# Reshaping a nanobody against CutA

On one side of CutA, a divalent-cation tolerance protein from an unclassified Ignavibacteriota bacterium, two helical stretches and a short loop form a patch of charged, polar and greasy side chains. Our binder, a 115-residue nanobody, covers this patch in the models.

The target sequence: MIKTENFIILICNTPNIDNAKQIAHKLVKEKLAACVNLFSGVTSIYEWEGAIEEETEITMIIKTLREYREQTEEMILEIHPFDTPEIIQIDVPASNGKYYDWLVGALKN

The starting nanobody: EVQLVESGGGLVQTGDSLRLSCAASGSLKNVIMWAWFRQAPGKQRELVARVTSVGKTKYADFAKVRFTISRDTAKQTVYLQMSSLRPEDTAVYYCAVDTILDDYWGQGTQVTVSS

Co-folded model of the target and the binder:
């Protein structure tokens, strides 16, 4: 394990797999994300207007570097079907060195 | 095999309007967005406008007020309505389509705006 200061994960949900695939493919093609994992079968439970809502969504786990965060967010916002989708960041404090080297290499132009 | 065919360019006067069209000659699958780019002589190609598969639009600053991008999904066609044209708008205008697998570009249509 090596320490990382610039490795981040962005988490964002979409209402269906087609939206998630469009975003994921664009992010990888533009070298804004090294990898996007798509998790199906996600149930989102939350309160809305006084009722508990339950929705099926796709969770995107977007692996990138901090230097691409703003561009990645902008791309997600342009393609996402919602006007204000939830996008949250998790900092990655460590990973194995070979994986980190691959991730950095995948994002270089 | 998909080809993009632009039309609607030409020679016009300052203040005129033009509508550019771009139609796909084949079935497009997994479209992410349609875009218009332009390239003036000696300049780099620049984005004019784009529209995503969910209908969100983005415009370059020079285009925000005067140009409107739209599309007809059934006809696989994207449009650029240009109003209040200026000599600075003289360029070759290119249609582009971004899909999951491939990017497609048209051959371009010339727009010339005289004083």
């Amino acid at each position: 394990m090596i320490k990382t200061e610039n490795f981040i994960i962005l988490i964002c949900n979409t209402p269906n797999i087609d939206n998630a695939k469009q975003i994921a493919h664009k992010l990888v093609k533009e070298k804004l994300a090294a990898c996007v994992n798509l998790f199906s079968g996600v149930t989102s439970i939350y309160e809305w207007e006084g009722a508990i809502e339950e929705e099926t969504e796709i969770t995107m786990i977007i692996k990138t570097l901090r230097e691409y965060r703003e561009q990645t967010e902008e791309m997600i916002l342009e393609i996402h079907p919602f006007d204000t989708p939830e996008i949250i960041q998790i900092d990655v404090p460590a990973s194995n060195g070979k994986y980190y080297d691959w991730l950095v290499g995948a994002l270089k132009n | 095999e998909v080809q993009l065919v632009e039309s609607g360019g030409g020679l016009v006067q300052t203040g005129d309007s033009l509508r550019l069209s771009c139609a796909a000659s084949g079935s497009l699958k997994n479209v992410i967005m349609w875009a218009w780019f332009r390239q003036a002589p000696g300049k780099q190609r620049e984005l004019v406008a784009r529209v995503t598969s969910v209908g969100k639009t983005k415009y370059a600053d020079f285009a925000k007020v005067r140009f409107t991008i739209s599309r007809d999904t059934a006809k696989q066609t994207v449009y650029l309505q240009m109003s209040s044209l200026r000599p600075e708008d003289t360029a070759v205008y290119y249609c582009a389509v971004d899909t999951i697998l491939d990017d497609y570009w048209g051959q371009g249509t010339q727009v010339t705006v005289s004083s």

Every structure here is computer-generated, and every effect on binding is predicted from those structures, not measured. Each mutant is built on, and compared with, the best design so far, which we call the working design. Numbering runs sequentially along each chain and follows no antibody scheme.

## Proline in place of Arg50

Arg50, in the nanobody's CDR2 loop, forms a salt bridge with target Glu78. Does proline here enhance predicted binding?

No, it greatly diminishes it, and the mutant cannot be placed reliably on CutA. Proline removes the positive charge and constrains the backbone, and either could be responsible.

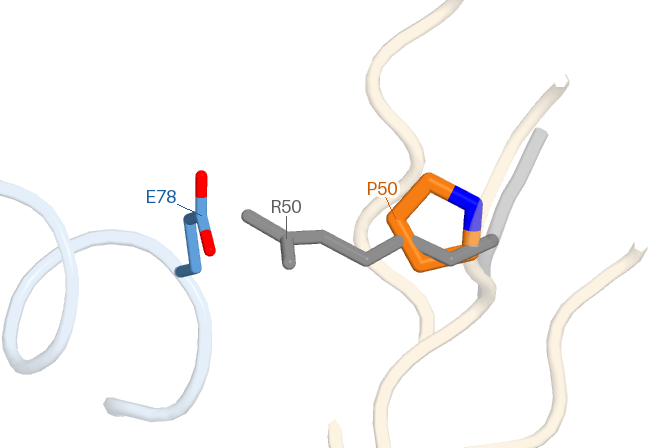
Proline in place of Arg50 near target Glu78, overlaid on the earlier pose, with the old side chain gray, the new one orange and the target blue. Throughout, dashed lines are the polar contacts of just the one model drawn; the text counts only contacts that most of the models share.

## Leucine in place of Asn30

Asn30, in CDR1, has no consistent contact with CutA. Does the leucine mutant lose affinity?

No, it is predicted to gain affinity, and it becomes the working design. Leu30 rests against target Asp18 and Lys21, probably helping by covering the carbon portions of these charged residues. The nanobody's Ile100 also trades its contact with Lys21 for a backbone hydrogen bond to target His25.

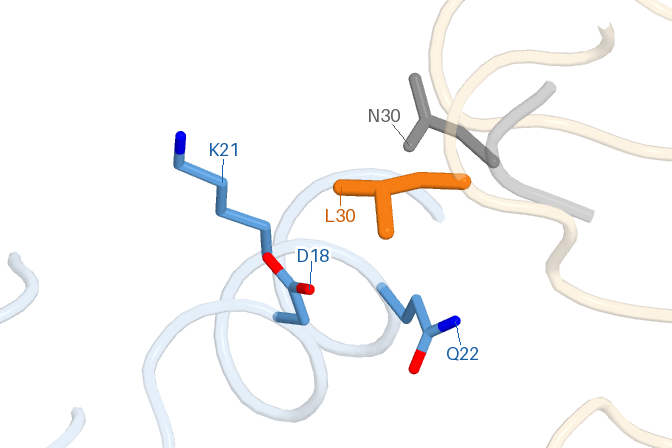
Leucine in place of Asn30, with target Asp18, Lys21 and Gln22.

## Arginine in place of Lys58

Lys58, in CDR2, makes another salt bridge to target Glu78. Is arginine here enhancing, neutral or detrimental?

Strongly detrimental, by the prediction, with no dependable binding arrangement emerging. The charge is retained, so arginine's broader tip may fit poorly in this design, though the contacts do not settle the matter.

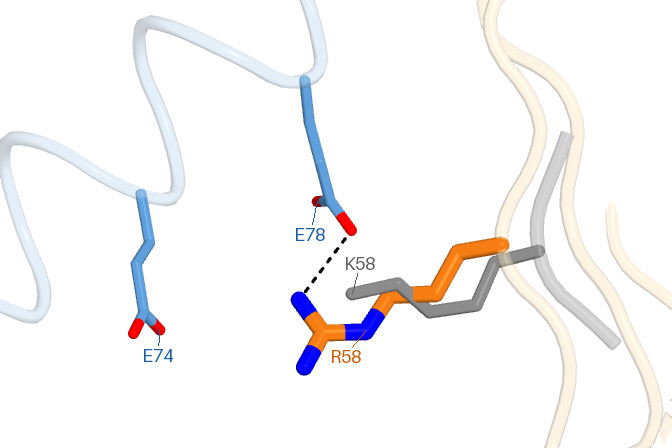
Arginine in place of Lys58, with target Glu74 and Glu78.

## Glutamine in place of Asp98

Asp98, in CDR3, lies against target Lys26 and forms salt bridges with both it and target Lys29. Does glutamine bring stronger binding?

No, predicted binding weakens sharply, and the mutant's position on CutA is uncertain. Glutamine can hydrogen-bond but is uncharged, which suggests that these lysines need an acidic partner.

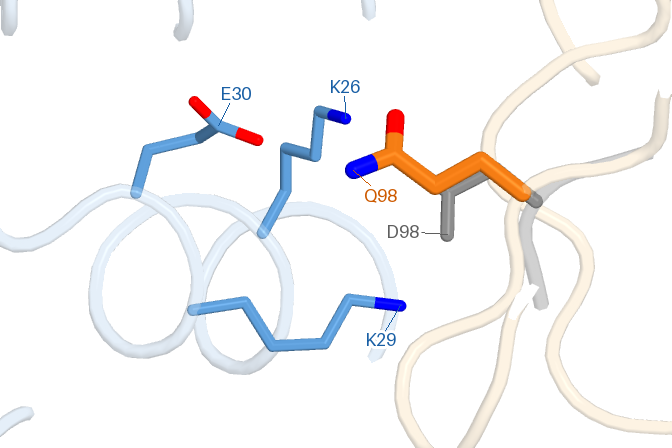
Glutamine in place of Asp98, overlaid on the earlier pose, with target Lys26, Lys29 and Glu30.

## Phenylalanine in place of Met33

Met33, in CDR1, only grazes target Lys26. Is binding enhanced by phenylalanine?

Yes, the computed binding improves, and Phe33 joins Leu30 in the working design. The ring nestles against target Lys26, Met75, Glu78 and Ile79, apparently filling a largely nonpolar space between the helices. That seems to outweigh the losses in CDR2: the Thr52 hydrogen bond and Lys58 salt bridge to target Glu78, and Val54's contact with target Ile79.

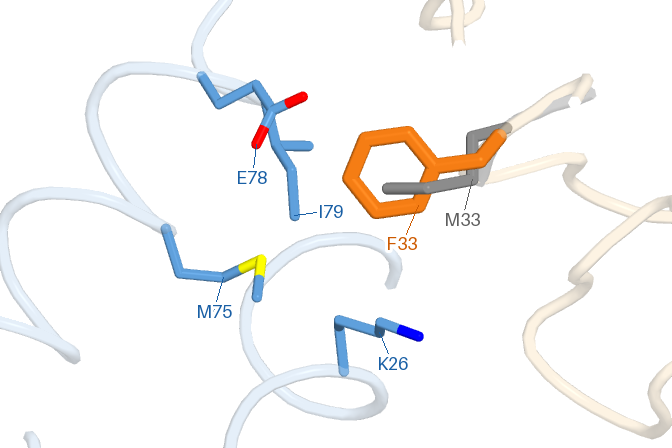
Phenylalanine in place of Met33, with target Lys26, Met75, Glu78 and Ile79.

## Tyrosine in place of Asp98

The nanobody's Asp98 still pairs with target Lys26 and Lys29. Does tyrosine here cost affinity?

Yes, much of the predicted affinity is lost, and no convincing complex emerges. An aromatic ring can sit against lysine, but it seems a poor substitute for the negative charge.

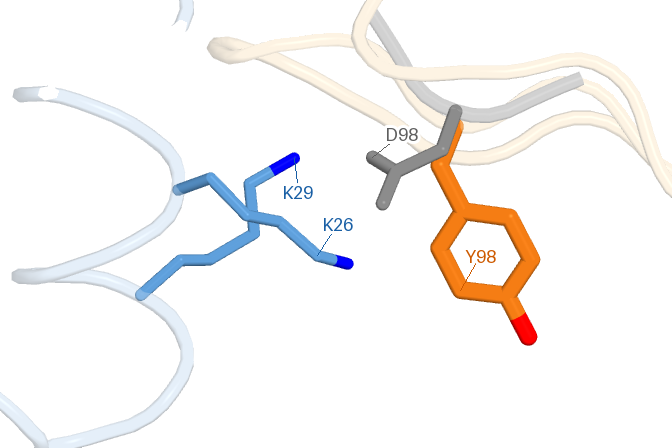
Tyrosine in place of Asp98, overlaid on the earlier pose, with target Lys26 and Lys29.

## Tryptophan in place of Thr99

Thr99, in CDR3, hydrogen-bonds to target Lys29 through its backbone. Does tryptophan help, hurt or do neither?

It hurts predicted binding badly. The backbone bond survives, but the ring finds nothing on CutA. The nanobody's Arg50 settles against target Glu78, while Phe33 loses touch with target Met75, Glu78 and Ile79, hinting that the added bulk disturbs the fit indirectly.

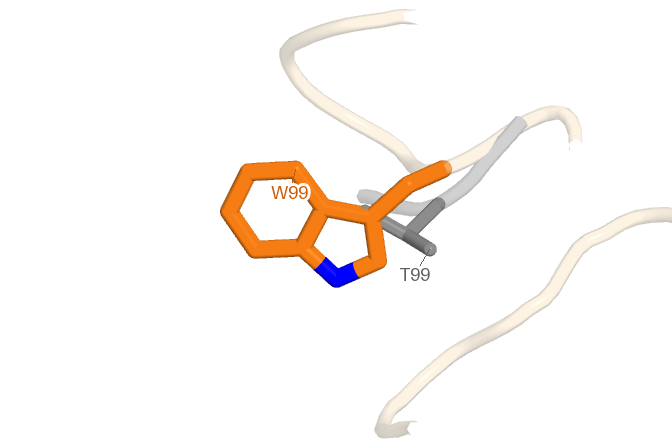
Tryptophan in place of Thr99, with no target residue near enough to draw.

## Lysine in place of Val54

Val54, in CDR2, leans on Pro81 in the target's loop. Does lysine bind more strongly than the working design?

No, binding is expected to weaken. Lys54 touches target His80 and Pro81 and hydrogen-bonds to the backbone of His80 and Phe82, but the nanobody's Ser53 loses its hydrogen bond to target Gln22. The new bonds may not repay that loss and the cost of drawing a charge out of water.

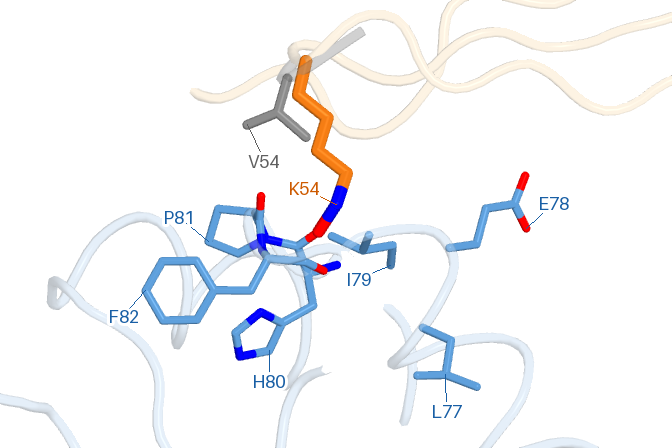
Lysine in place of Val54, with target residues Leu77 through Phe82.

## Tyrosine in place of Thr99

The nanobody's Thr99 engages target Lys29 through its backbone alone. Does tyrosine enhance binding?

No, modelled binding is greatly diminished. The backbone bond again persists and the ring gains no partner, while the nanobody's Ile100 slips off target Gln22. The contacts hardly explain so large a drop, but both aromatics suggest that this position has little tolerance for bulk.

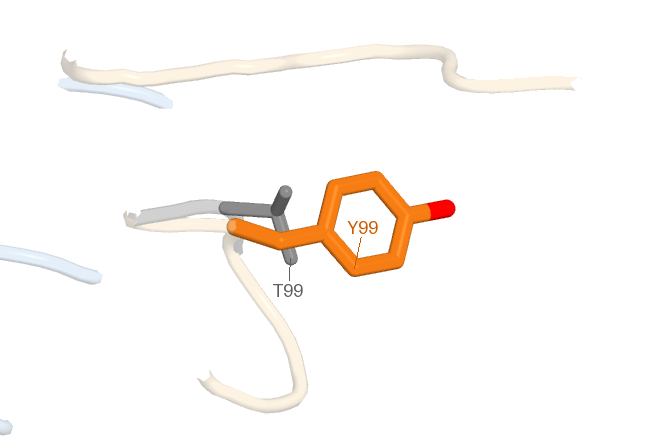
Tyrosine in place of Thr99, with no target residue within drawing range.

## Glutamate in place of Lys56

Lys56, in CDR2, lies along target Glu78 and hydrogen-bonds to the backbone of target Leu77, His80 and Phe82. Does the glutamate mutant lose affinity?

Yes, the predicted loss is large, and the mutant has no well-defined seat on CutA. Backbone carbonyls at the end of a helix welcome a positive hydrogen-bond donor. Glutamate cannot play that part and is probably repelled by Glu78 too.

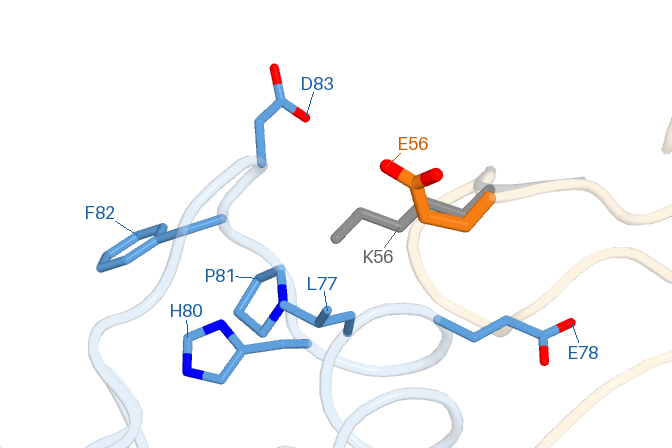
Glutamate in place of Lys56, overlaid on the earlier pose, with target Leu77, Glu78 and His80 through Asp83.

## Asparagine in place of Lys58, phenylalanine in place of Ile100

The nanobody's Lys58 now simply rests on target Glu78, while Ile100, in CDR3, touches target Gln22 and His25. Is this pair of changes enhancing, neutral or detrimental?

The prediction is severely detrimental, with no trustworthy docking. Asparagine may be too short to reach Glu78, or phenylalanine too large beside the helix, but their effects cannot be separated.

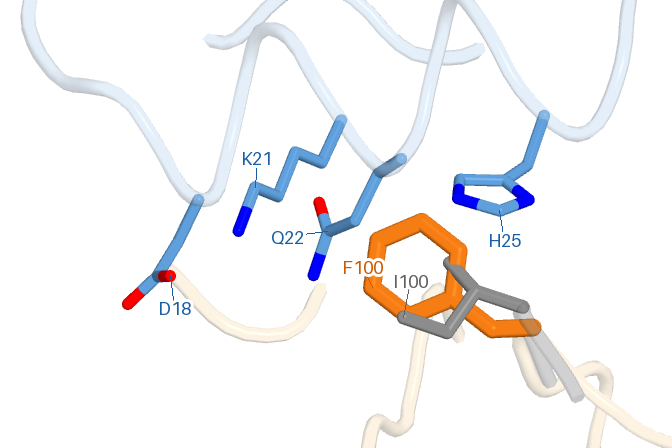
Phenylalanine in place of Ile100, with target Asp18, Lys21, Gln22 and His25.

## Glutamate in place of Asp98, aspartate in place of Thr99

These CDR3 neighbors supply the salt bridges to target Lys26 and Lys29 and the backbone bond to the latter. Does changing both strengthen binding?

No, predicted binding roughly matches the working design, which stays as it is. The nanobody's Glu98 keeps both salt bridges, though it lies near the like-charged target Glu30, and Asp99 makes no lasting contact. Among other shifts, Lys58 regains its bridge to target Glu78, while Phe33 loses target Met75 and Glu78. Set beside the glutamine and tyrosine mutants, this points to charge as the main requirement at position 98.

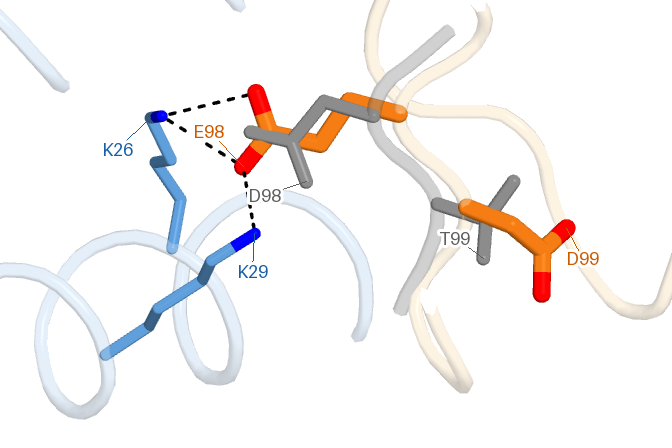
Glutamate in place of Asp98 and aspartate in place of Thr99, with target Lys26 and Lys29.

## Threonine in place of Leu30

In the current model, the nanobody's Leu30 sits against target Asp18. Is binding enhanced by threonine?

No, the computed binding falls steeply. Thr30 touches target Gln22 instead, the nanobody's Ile100 leaves Gln22, and Thr52 leaves target Glu78. A shorter, more polar side chain probably cannot cover the surface that leucine does.

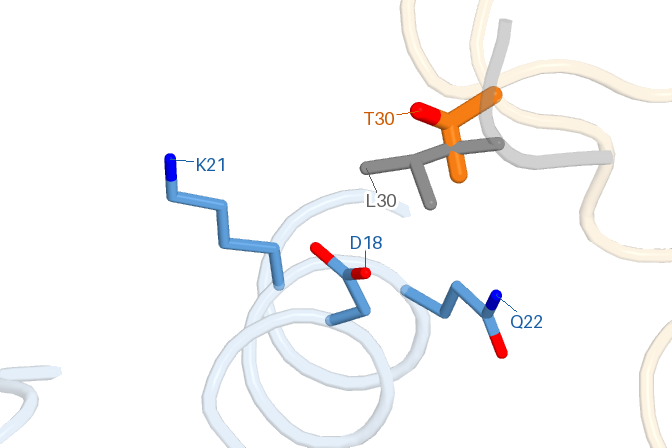
Threonine in place of Leu30, with target Asp18, Lys21 and Gln22.

## Isoleucine in place of Leu30

Isoleucine offers the same atoms as Leu30, differently arranged, for the contact with target Asp18. Does this mutant lose affinity?

Yes, predicted affinity drops, though less than with threonine. Ile30 reaches target Asp18 and Gln22, while the nanobody's Ile100 again loses Gln22. Isoleucine and threonine both branch next to the backbone, so shape may matter here as well as greasiness.

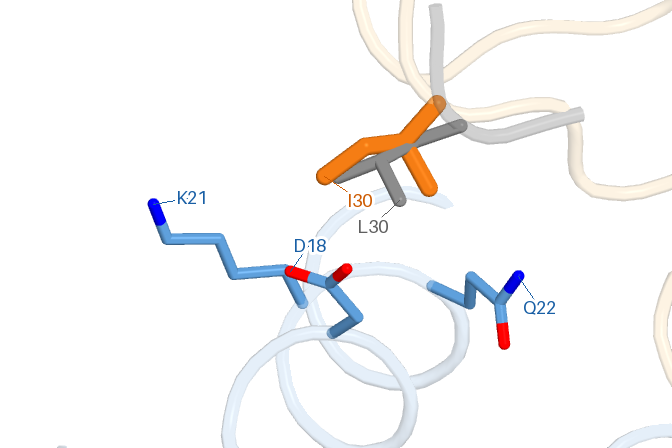
Isoleucine in place of Leu30, with target Asp18, Lys21 and Gln22.

## Serine in place of Lys29 and of Thr52

The nanobody's own Lys29, in CDR1, has no stable contact with CutA, and Thr52, in CDR2, rests against target Glu78. Do two serines help, hurt or do neither?

They help predicted binding, and both enter the working design. Ser29 stays clear of the target, while Ser52 restores the hydrogen bond to Glu78's backbone. The nanobody's Leu30 picks up target Gln22 as Ile100 releases it. The restored bond may explain the gain, but so may shedding a positive charge near a lysine-rich helix, and neither change is tested alone.

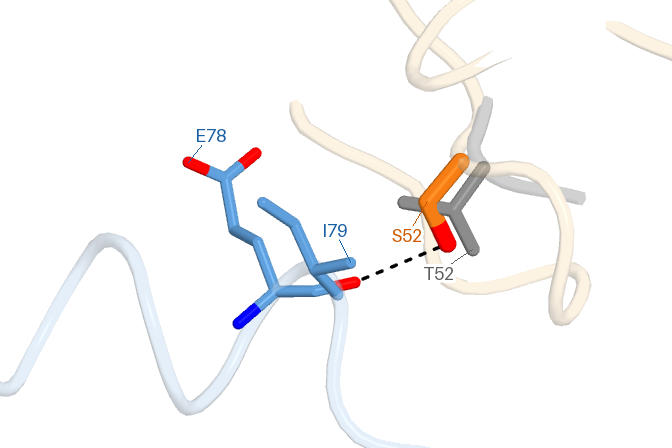
Serine in place of Thr52, with target Glu78 and Ile79.

## Arginine in place of Lys58, alongside Phe33, Ser29 and Ser52

In this design, Lys58 touches target Glu78 without a salt bridge. Does arginine bring stronger binding?

No, the prediction is about level, so lysine stays. Arg58 likewise rests on Glu78, and the nanobody's Ile100 regains target Gln22. The same change does serious damage in the earlier design, where Lys58 holds a salt bridge, so its effect appears to depend on the surroundings.

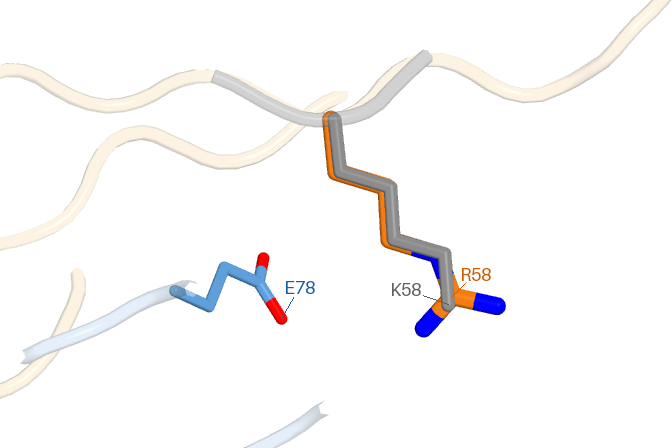
Arginine in place of Lys58, with target Glu78.

## What CutA wants from a binder

The best design carries Ser29, Leu30, Phe33 and Ser52. Its interface is modelled with confidence, and it is predicted to bind far better than the starting nanobody.

Its sequence: EVQLVESGGGLVQTGDSLRLSCAASGSLSLVIFWAWFRQAPGKQRELVARVSSVGKTKYADFAKVRFTISRDTAKQTVYLQMSSLRPEDTAVYYCAVDTILDDYWGQGTQVTVSS

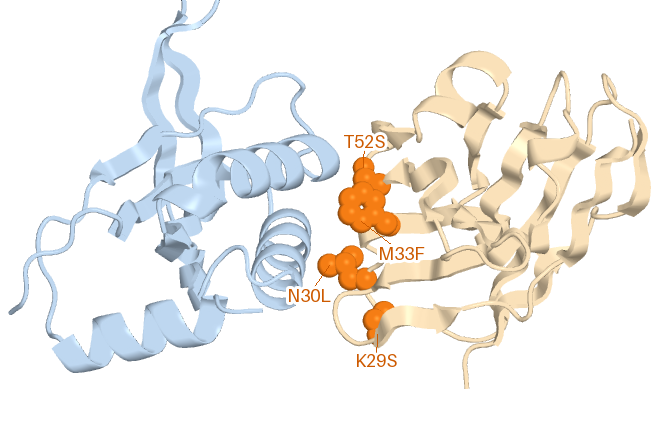
The whole final complex, with CutA pale blue, the nanobody pale orange and the changed side chains as orange spheres.

The predictions favor a nonpolar center built from CDR1: leucine at 30 against target Asp18 and Gln22, and phenylalanine at 33, beside Ile32, spanning target Lys26 and Ile79. Matched charges flank it. An acid at binder position 98 meets target Lys26 and Lys29, supported by Asp103, while Arg50 pairs with target Glu78 and Lys56 bonds to the backbone just around it.

Smaller contacts complete the favored interface: serines at 52 and 53 bond to target Glu78 and Gln22, Val54 covers target Pro81, and Ile100 lies on target His25. The models argue against proline at binder position 50, lysine at 54, reversed charge at 56, neutral residues at 98, large aromatics at 99, and side chains that branch next to the backbone at 30. At 58, lysine is the safer choice.